Researcher: The target is dihydrofolate reductase, an enzyme of folate metabolism, from an uncultured bacterium. The binder is a nanobody, numbered sequentially along its chain.

Target: MIAIVVAMDKNRAIGAENKIPWRIKSDLIRLSRLTRGNVVILGRKSFDSMVWYYDKSGKRMPGAQYIVVTRNSAYKPARDNAQVAHSVQGAIALAQSLGSTICVIGGGSIFDATLPYADVIYLTEVQTSIKDEVDAYFPELDPTEWREVSREHHRKNEQDQYDTEEIVLERV

Starting nanobody: QVQLQESGGGLVQAGGSLRLSCAASGNTSSTHVMGWYRQAPGKEREFVAAIRRSGKAYYADSVKGRFTISRDNAKNTVYLQMNSLKPEDTAVYYCASGLGEYWGQGTQVTVSS

Structure prediction before any mutation:
Amino acid sequence: MIAIVVAMDKNRAIGAENKIPWRIKSDLIRLSRLTRGNVVILGRKSFDSMVWYYDKSGKRMPGAQYIVVTRNSAYKPARDNAQVAHSVQGAIALAQSLGSTICVIGGGSIFDATLPYADVIYLTEVQTSIKDEVDAYFPELDPTEWREVSREHHRKNEQDQYDTEEIVLERV
Amino acid sequence: QVQLQESGGGLVQAGGSLRLSCAASGNTSSTHVMGWYRQAPGKEREFVAAIRRSGKAYYADSVKGRFTISRDNAKNTVYLQMNSLKPEDTAVYYCASGLGEYWGQGTQVTVSS
Repeated sequence: MIAIVVAMDKNRAIGAENKIPWRIKSDLIRLSRLTRGNVVILGRKSFDSMVWYYDKSGKRMPGAQYIVVTRNSAYKPARDNAQVAHSVQGAIALAQSLGSTICVIGGGSIFDATLPYADVIYLTEVQTSIKDEVDAYFPELDPTEWREVSREHHRKNEQDQYDTEEIVLERV
Repeated sequence: QVQLQESGGGLVQAGGSLRLSCAASGNTSSTHVMGWYRQAPGKEREFVAAIRRSGKAYYADSVKGRFTISRDNAKNTVYLQMNSLKPEDTAVYYCASGLGEYWGQGTQVTVSS
């Protein structure tokens, strides 16, 4: 089973100026919970950012196994439980050999390539509209292919910039 | 938070059958996917089966053709019918919801030869 885990604004923006354009600790906690013990597929930039974040905290990264998608044959991931794949289809095949629950956590090109294979989307809709130079979007979903199965509103706390809607979509 | 309660484990001879149940209560927002994992002594936890609310099922290769997962959405209950049991199926079986976010306490299944 393949699940996408994504945070986006009201216009599907997932990145601006080569970074995540918000700070929402509640969403990072959700991401950690959803990926814990699972096989995780992500792009190299996203993986390097997670390594930096967890190195600062000293905490163990929550995924059981990471598959880092990059075309760079010399890339060596900074974790013992991480492997490289040079294509999304290669990443999916490798992930399926390692476990049956696969989490895809971005970035934008990874989402685009994995969406046709996804069974479920864990979507955090951040209650803002980024107006600066957006550099990545989550693809538009066909509403005839996807059914909303839950929605919960989350008020921002002192560690969140914005309210969020936590939405789960299932492929029909 | 969801609460998951397993039942139906026990001791069975090889070639026998068992049916596990898992009832979900509390906040059931995560029960759009429910499933089973297992952990044998000295081994890591492994996936067994999962089922979506639509009824679409997924199985580990080691159990395909022997195990059947099903669900009753009205009762928020998932079932695992385990047939042709082997000694290597001996494990604690855990019910899980979502992507494995929430876990039951587990039920022991022991298959004797």

What does the site look like?

Modeller: It spans strands carrying the target's Met1, Ala3, Thr101 and Tyr122, a helix bearing Arg33 and Leu34, and nearby loops. The acidic Asp119, Glu152 and Glu170 also lie there. All the structures and outcomes here come from a structural model, so they are plausible predictions that remain untested.

Researcher: The first round makes Gly98Gln in the binder's CDR3. What happens?

Modeller: Predicted binding is reduced. Glycine only grazes the target's Tyr122, while glutamine rests against it. The binder's Tyr37 gains contact with the target's Asn38, but its His32 loses Tyr122 and Val168, hydrogen bonding to the Val149 backbone instead. The new side chain seems to displace a useful neighbour.

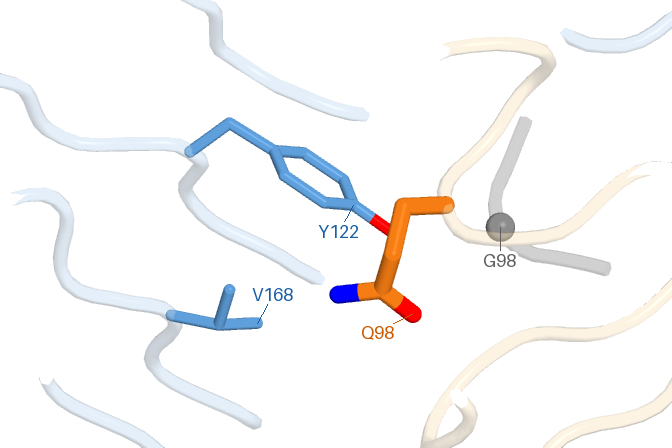
Gly98Gln near Tyr122 and Val168, with the old side chain gray, the new one orange and target residues blue. In every panel, a dashed line is a polar contact in that particular model; the description keeps to bonds found in a majority of the models.

Researcher: And the smaller Gly98Ala?

Modeller: It too is predicted to bind worse. Alanine packs against Tyr122 and new contacts appear elsewhere, but the binder's Leu99 loses the target's Leu34. Both results suggest that the loop sits best with glycine, which is tiny and flexible, so Gly98 stays.

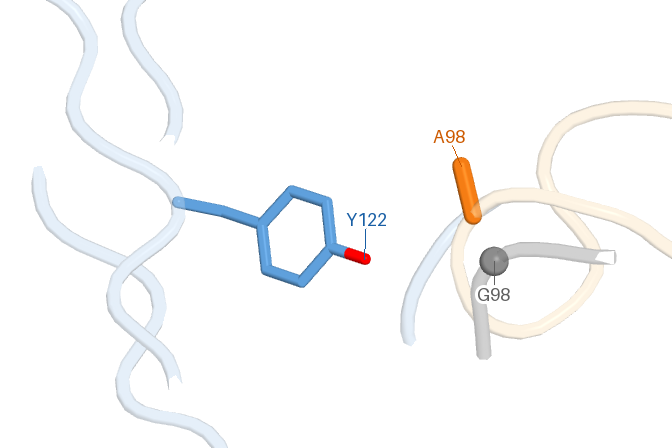
Gly98Ala beside the target's Tyr122.

Researcher: What does Tyr58Arg do in CDR2?

Modeller: It is predicted to be severely damaging. Tyrosine lies against the target's Met1 and Asp119 and hydrogen bonds to the latter. With arginine, the model finds no reliable placement for the binder, so new contacts can't be read. A positive charge near Asp119 probably cannot replace a flat ring.

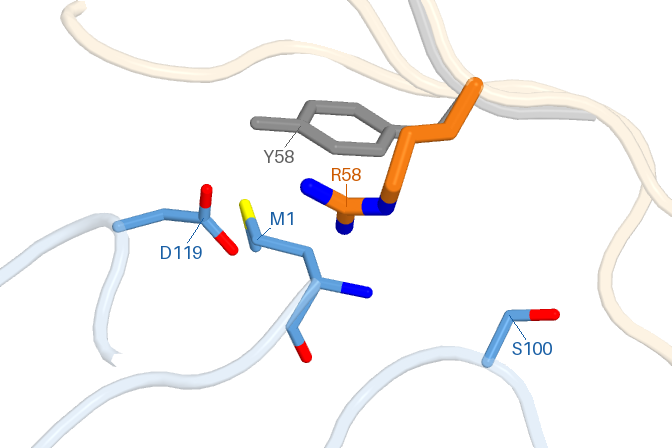
Tyr58Arg laid onto the earlier design's pose, with the target's Met1, Ser100 and Asp119.

Researcher: How about Leu99Met in CDR3?

Modeller: Predicted binding is improved, making this the best design so far. Leucine touches the target's Ala3, Leu34, Thr101 and Tyr122. Methionine trades Thr101 for Met1 in this model and keeps the backbone hydrogen bond to Asn38. Its longer, unbranched chain may follow this largely nonpolar surface more closely.

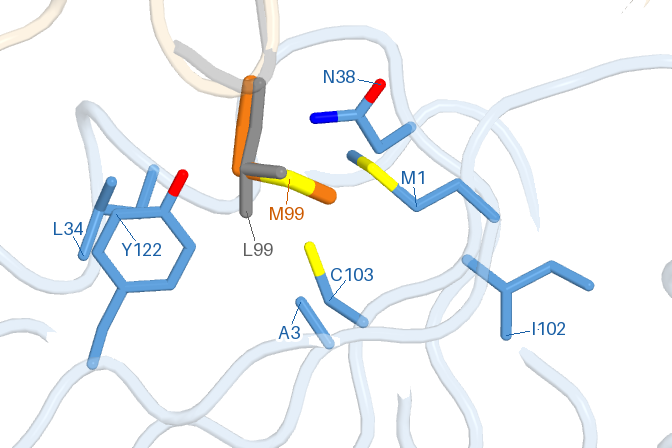
Leu99Met among the target's Met1, Ala3, Leu34, Asn38 and Tyr122.

Researcher: With Met99 carried forward, what comes of Lys56Ser in CDR2?

Modeller: The variant is predicted to bind worse, so lysine stays. Lysine forms a salt bridge with the target's Asp119, whereas the short, neutral serine makes no lasting contact. Losing that charge pair is the likely cost.

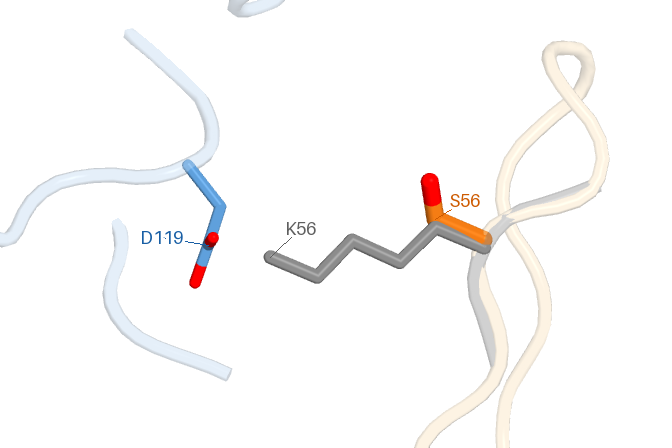
Lys56Ser near the target's Asp119.

Researcher: This round pairs Glu101Asp with Tyr102Asp in CDR3. What is the result?

Modeller: Together they reduce predicted binding and are dropped. The binder's Glu101 lies along the target's Arg33 and Leu34. The shorter aspartate forms a salt bridge with Arg33 but no longer reaches Leu34. At binder position 102, tyrosine's faint touch on Arg33 disappears. Lost packing may outweigh the charge attraction, though neither edit can be blamed alone.

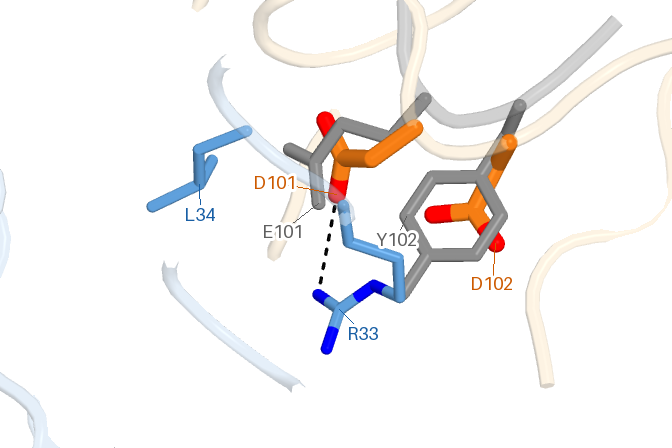
Glu101Asp and Tyr102Asp with the target's Arg33 and Leu34.

Researcher: What about Arg52Met with Tyr58Phe, both in CDR2?

Modeller: The pair is predicted to be advantageous and becomes the best design so far. Arginine hydrogen bonds to the backbone of the target's Asp119 and Arg171 and packs against Glu170. Methionine gives up those bonds and rests on Asp119 and Glu170. Phenylalanine keeps the ring against Met1 and Asp119, without tyrosine's hydrogen bond.

Polar groups pay a price for leaving water, which those bonds may not have repaid. The credit belongs to the pair, since neither edit appears alone.

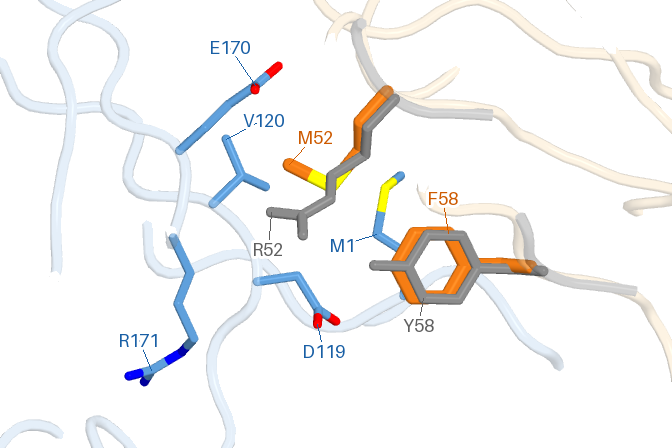
Arg52Met and Tyr58Phe with the target's Met1, Asp119, Val120, Glu170 and Arg171.

Researcher: Building on Met52, Phe58 and Met99, how does Tyr59Arg fare?

Modeller: Predicted binding is essentially unchanged, and the edit is not kept. This CDR2 tyrosine only brushes the target's Ser100, and arginine makes no persistent contact, so there seems little to gain or lose.

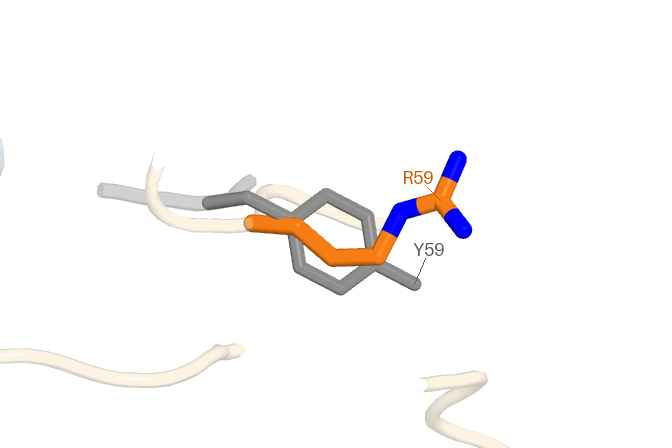
Tyr59Arg, with no target residue close enough to be drawn.

Researcher: And Ser29Asn in CDR1 together with Met52Tyr?

Modeller: That design is predicted to bind far worse and is set aside. Ser29 hydrogen bonds to the target's Glu152, and Met52 sits against Asp119 and Glu170. After the edits, the model cannot place the binder with confidence. A rigid ring might crowd position 52, or asparagine might spoil the hydrogen bond, but the two cannot be separated.

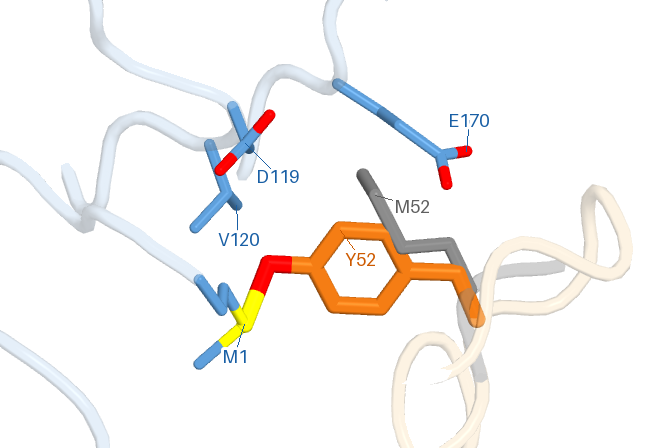
Met52Tyr with the target's Met1, Asp119, Val120 and Glu170.

Researcher: What follows from Lys56Trp plus Tyr59Glu in CDR2?

Modeller: Predicted binding is sharply reduced, so neither is kept. Tryptophan hardly reaches the target's Asp119, where lysine made a salt bridge, and glutamate loses tyrosine's slight contact with Ser100. The missing bridge echoes Lys56Ser, but added bulk or a new negative charge facing a partly acidic site could also contribute.

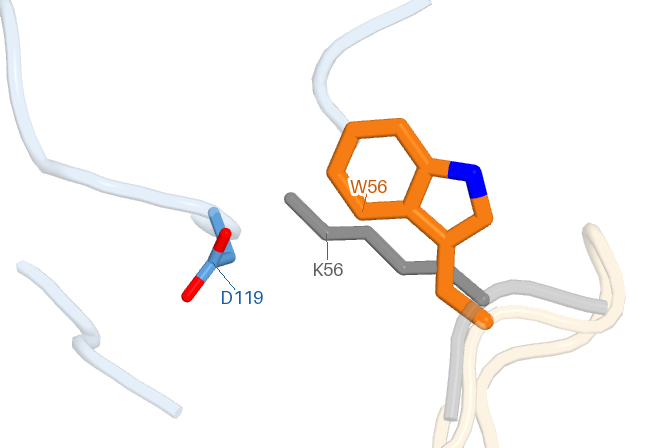
Lys56Trp near the target's Asp119.

Researcher: What does His32Tyr do in CDR1?

Modeller: It is predicted to be highly damaging, and histidine stays. Histidine hydrogen bonds to the target's Tyr122 and nestles against it, Val149 and Val168. Tyrosine still touches Tyr122 and Val168 but loses the hydrogen bond and Val149. The binder's Glu101 also loses its salt bridge with the target's Arg33. The larger ring probably fits poorly and shifts the surrounding interface.

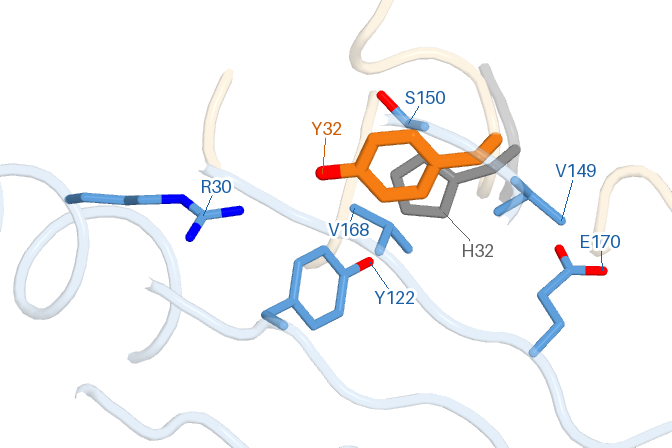
His32Tyr with target residues including Tyr122, Val149 and Val168.

Researcher: How does Ser54Arg in CDR2 turn out?

Modeller: It is predicted to be tolerated, with no clear gain, and is not adopted. Serine just skims the target's Glu170. Arginine packs against Glu170 and Arg147, and its backbone hydrogen bonds to Glu170. Bringing its positive charge close to Arg147 may cancel those gains.

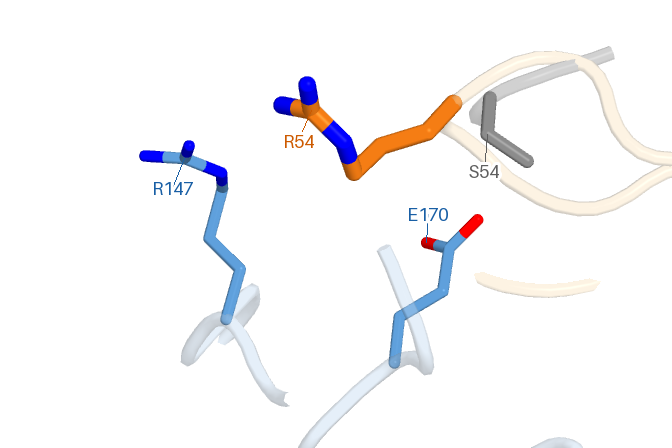
Ser54Arg with the target's Arg147 and Glu170.

Researcher: And Ser54Gln at the same position?

Modeller: Predicted binding stays about level, so serine remains. In place of the light touch on Glu170, glutamine hydrogen bonds to the backbone of the target's Arg171. It gains nothing evident even without a charge clash, which suggests that contacts at this edge are worth little.

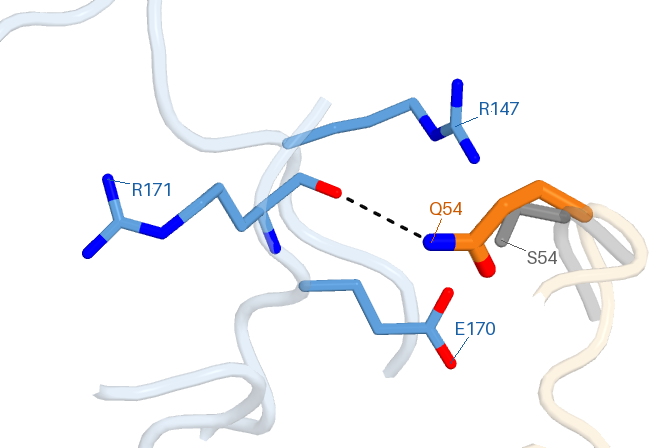
Ser54Gln with the target's Arg147, Glu170 and Arg171.

Researcher: What about Val33Ile in CDR1 with Glu101Gln in CDR3?

Modeller: Predicted binding is much the same, and the pair is not carried forward. Isoleucine keeps valine's contact with the target's Met1 and adds Val120. Glutamine still lies along the target's Arg33 and Leu34 but cannot form the salt bridge. A gain may offset a loss, or both edits may matter little.

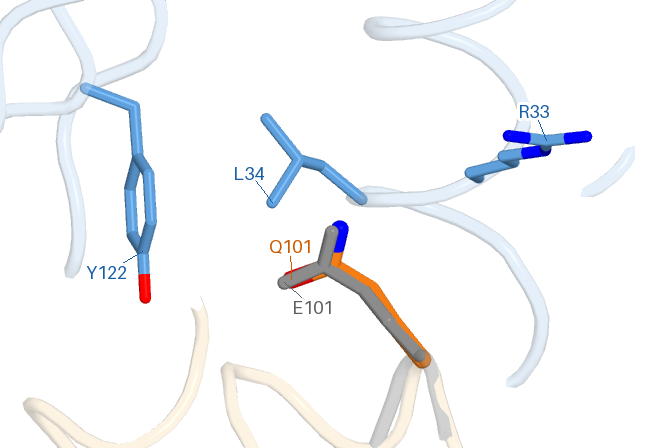
Glu101Gln with the target's Arg33, Leu34 and Tyr122.

Researcher: What is the effect of Met99Phe in CDR3?

Modeller: The design is predicted to bind worse, so methionine stays. In the best design so far, it touches the target's Met1, Ala3, Leu34, Thr101 and Tyr122. Phenylalanine adds Cys103 and Val120 and keeps the backbone bond to Asn38, but loses Leu34. A stiff ring may suit this hollow less well than a flexible chain, despite its wider reach.

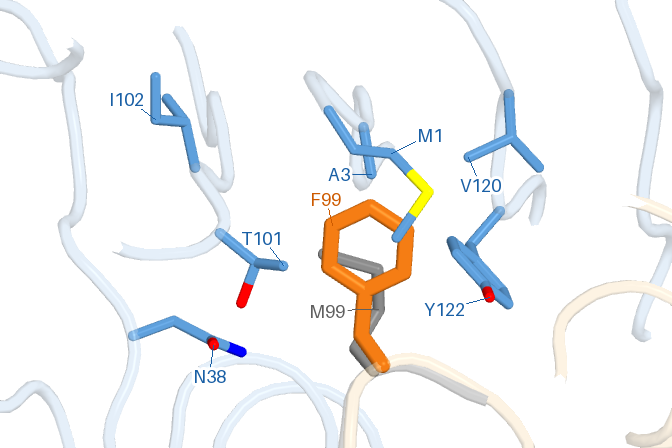
Met99Phe with target residues including Met1, Ala3, Asn38, Val120 and Tyr122.

Researcher: Which design is best overall?

Modeller: The one combining Arg52Met, Tyr58Phe and Leu99Met. It is predicted to bind far better than the start, with moderate confidence in the modelled interface.

Final nanobody: QVQLQESGGGLVQAGGSLRLSCAASGNTSSTHVMGWYRQAPGKEREFVAAIMRSGKAFYADSVKGRFTISRDNAKNTVYLQMNSLKPEDTAVYYCASGMGEYWGQGTQVTVSS

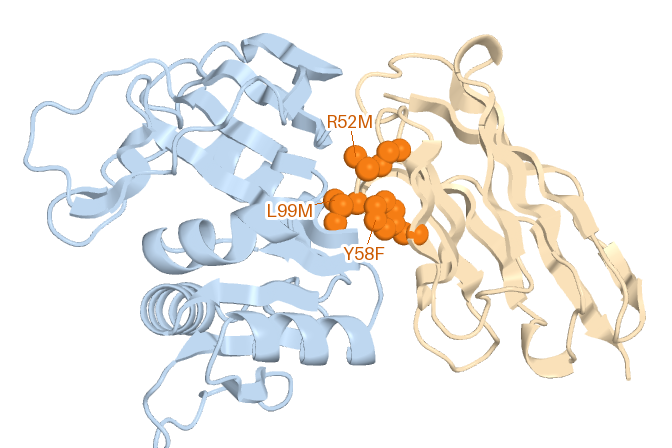
The final complex, with the target pale blue, the binder pale orange and side chains that differ from the start as orange spheres.

Researcher: So what does this target want from a binder?

Modeller: The predictions favor a flexible, nonpolar methionine at binder position 99, against the target's Met1, Ala3, Leu34 and Tyr122, with glycine beside it at 98. They favor a compact hydrogen-bonding histidine at 32, next to the target's Tyr122, and a positively charged lysine at 56, paired with Asp119. Methionine at 52 and phenylalanine at 58 do well together on the surface formed by the target's Met1, Asp119 and Glu170.

At binder position 101, a side chain long enough to reach both Arg33 and Leu34 of the target looks useful, though that evidence comes from paired edits. The binder's Ser29, Tyr37, Arg45 and Phe47 add supporting contacts whose individual worth is untested. Positions 54 and 59 offer little gain with the edits tried.

The predictions argue against adding a side chain at binder position 98, placing larger rings at 32 or 99, swapping the ring at 58 for arginine, or removing the charge at 56. Extra contacts tend not to help when they cost the existing fit against the target's Tyr122 or Leu34.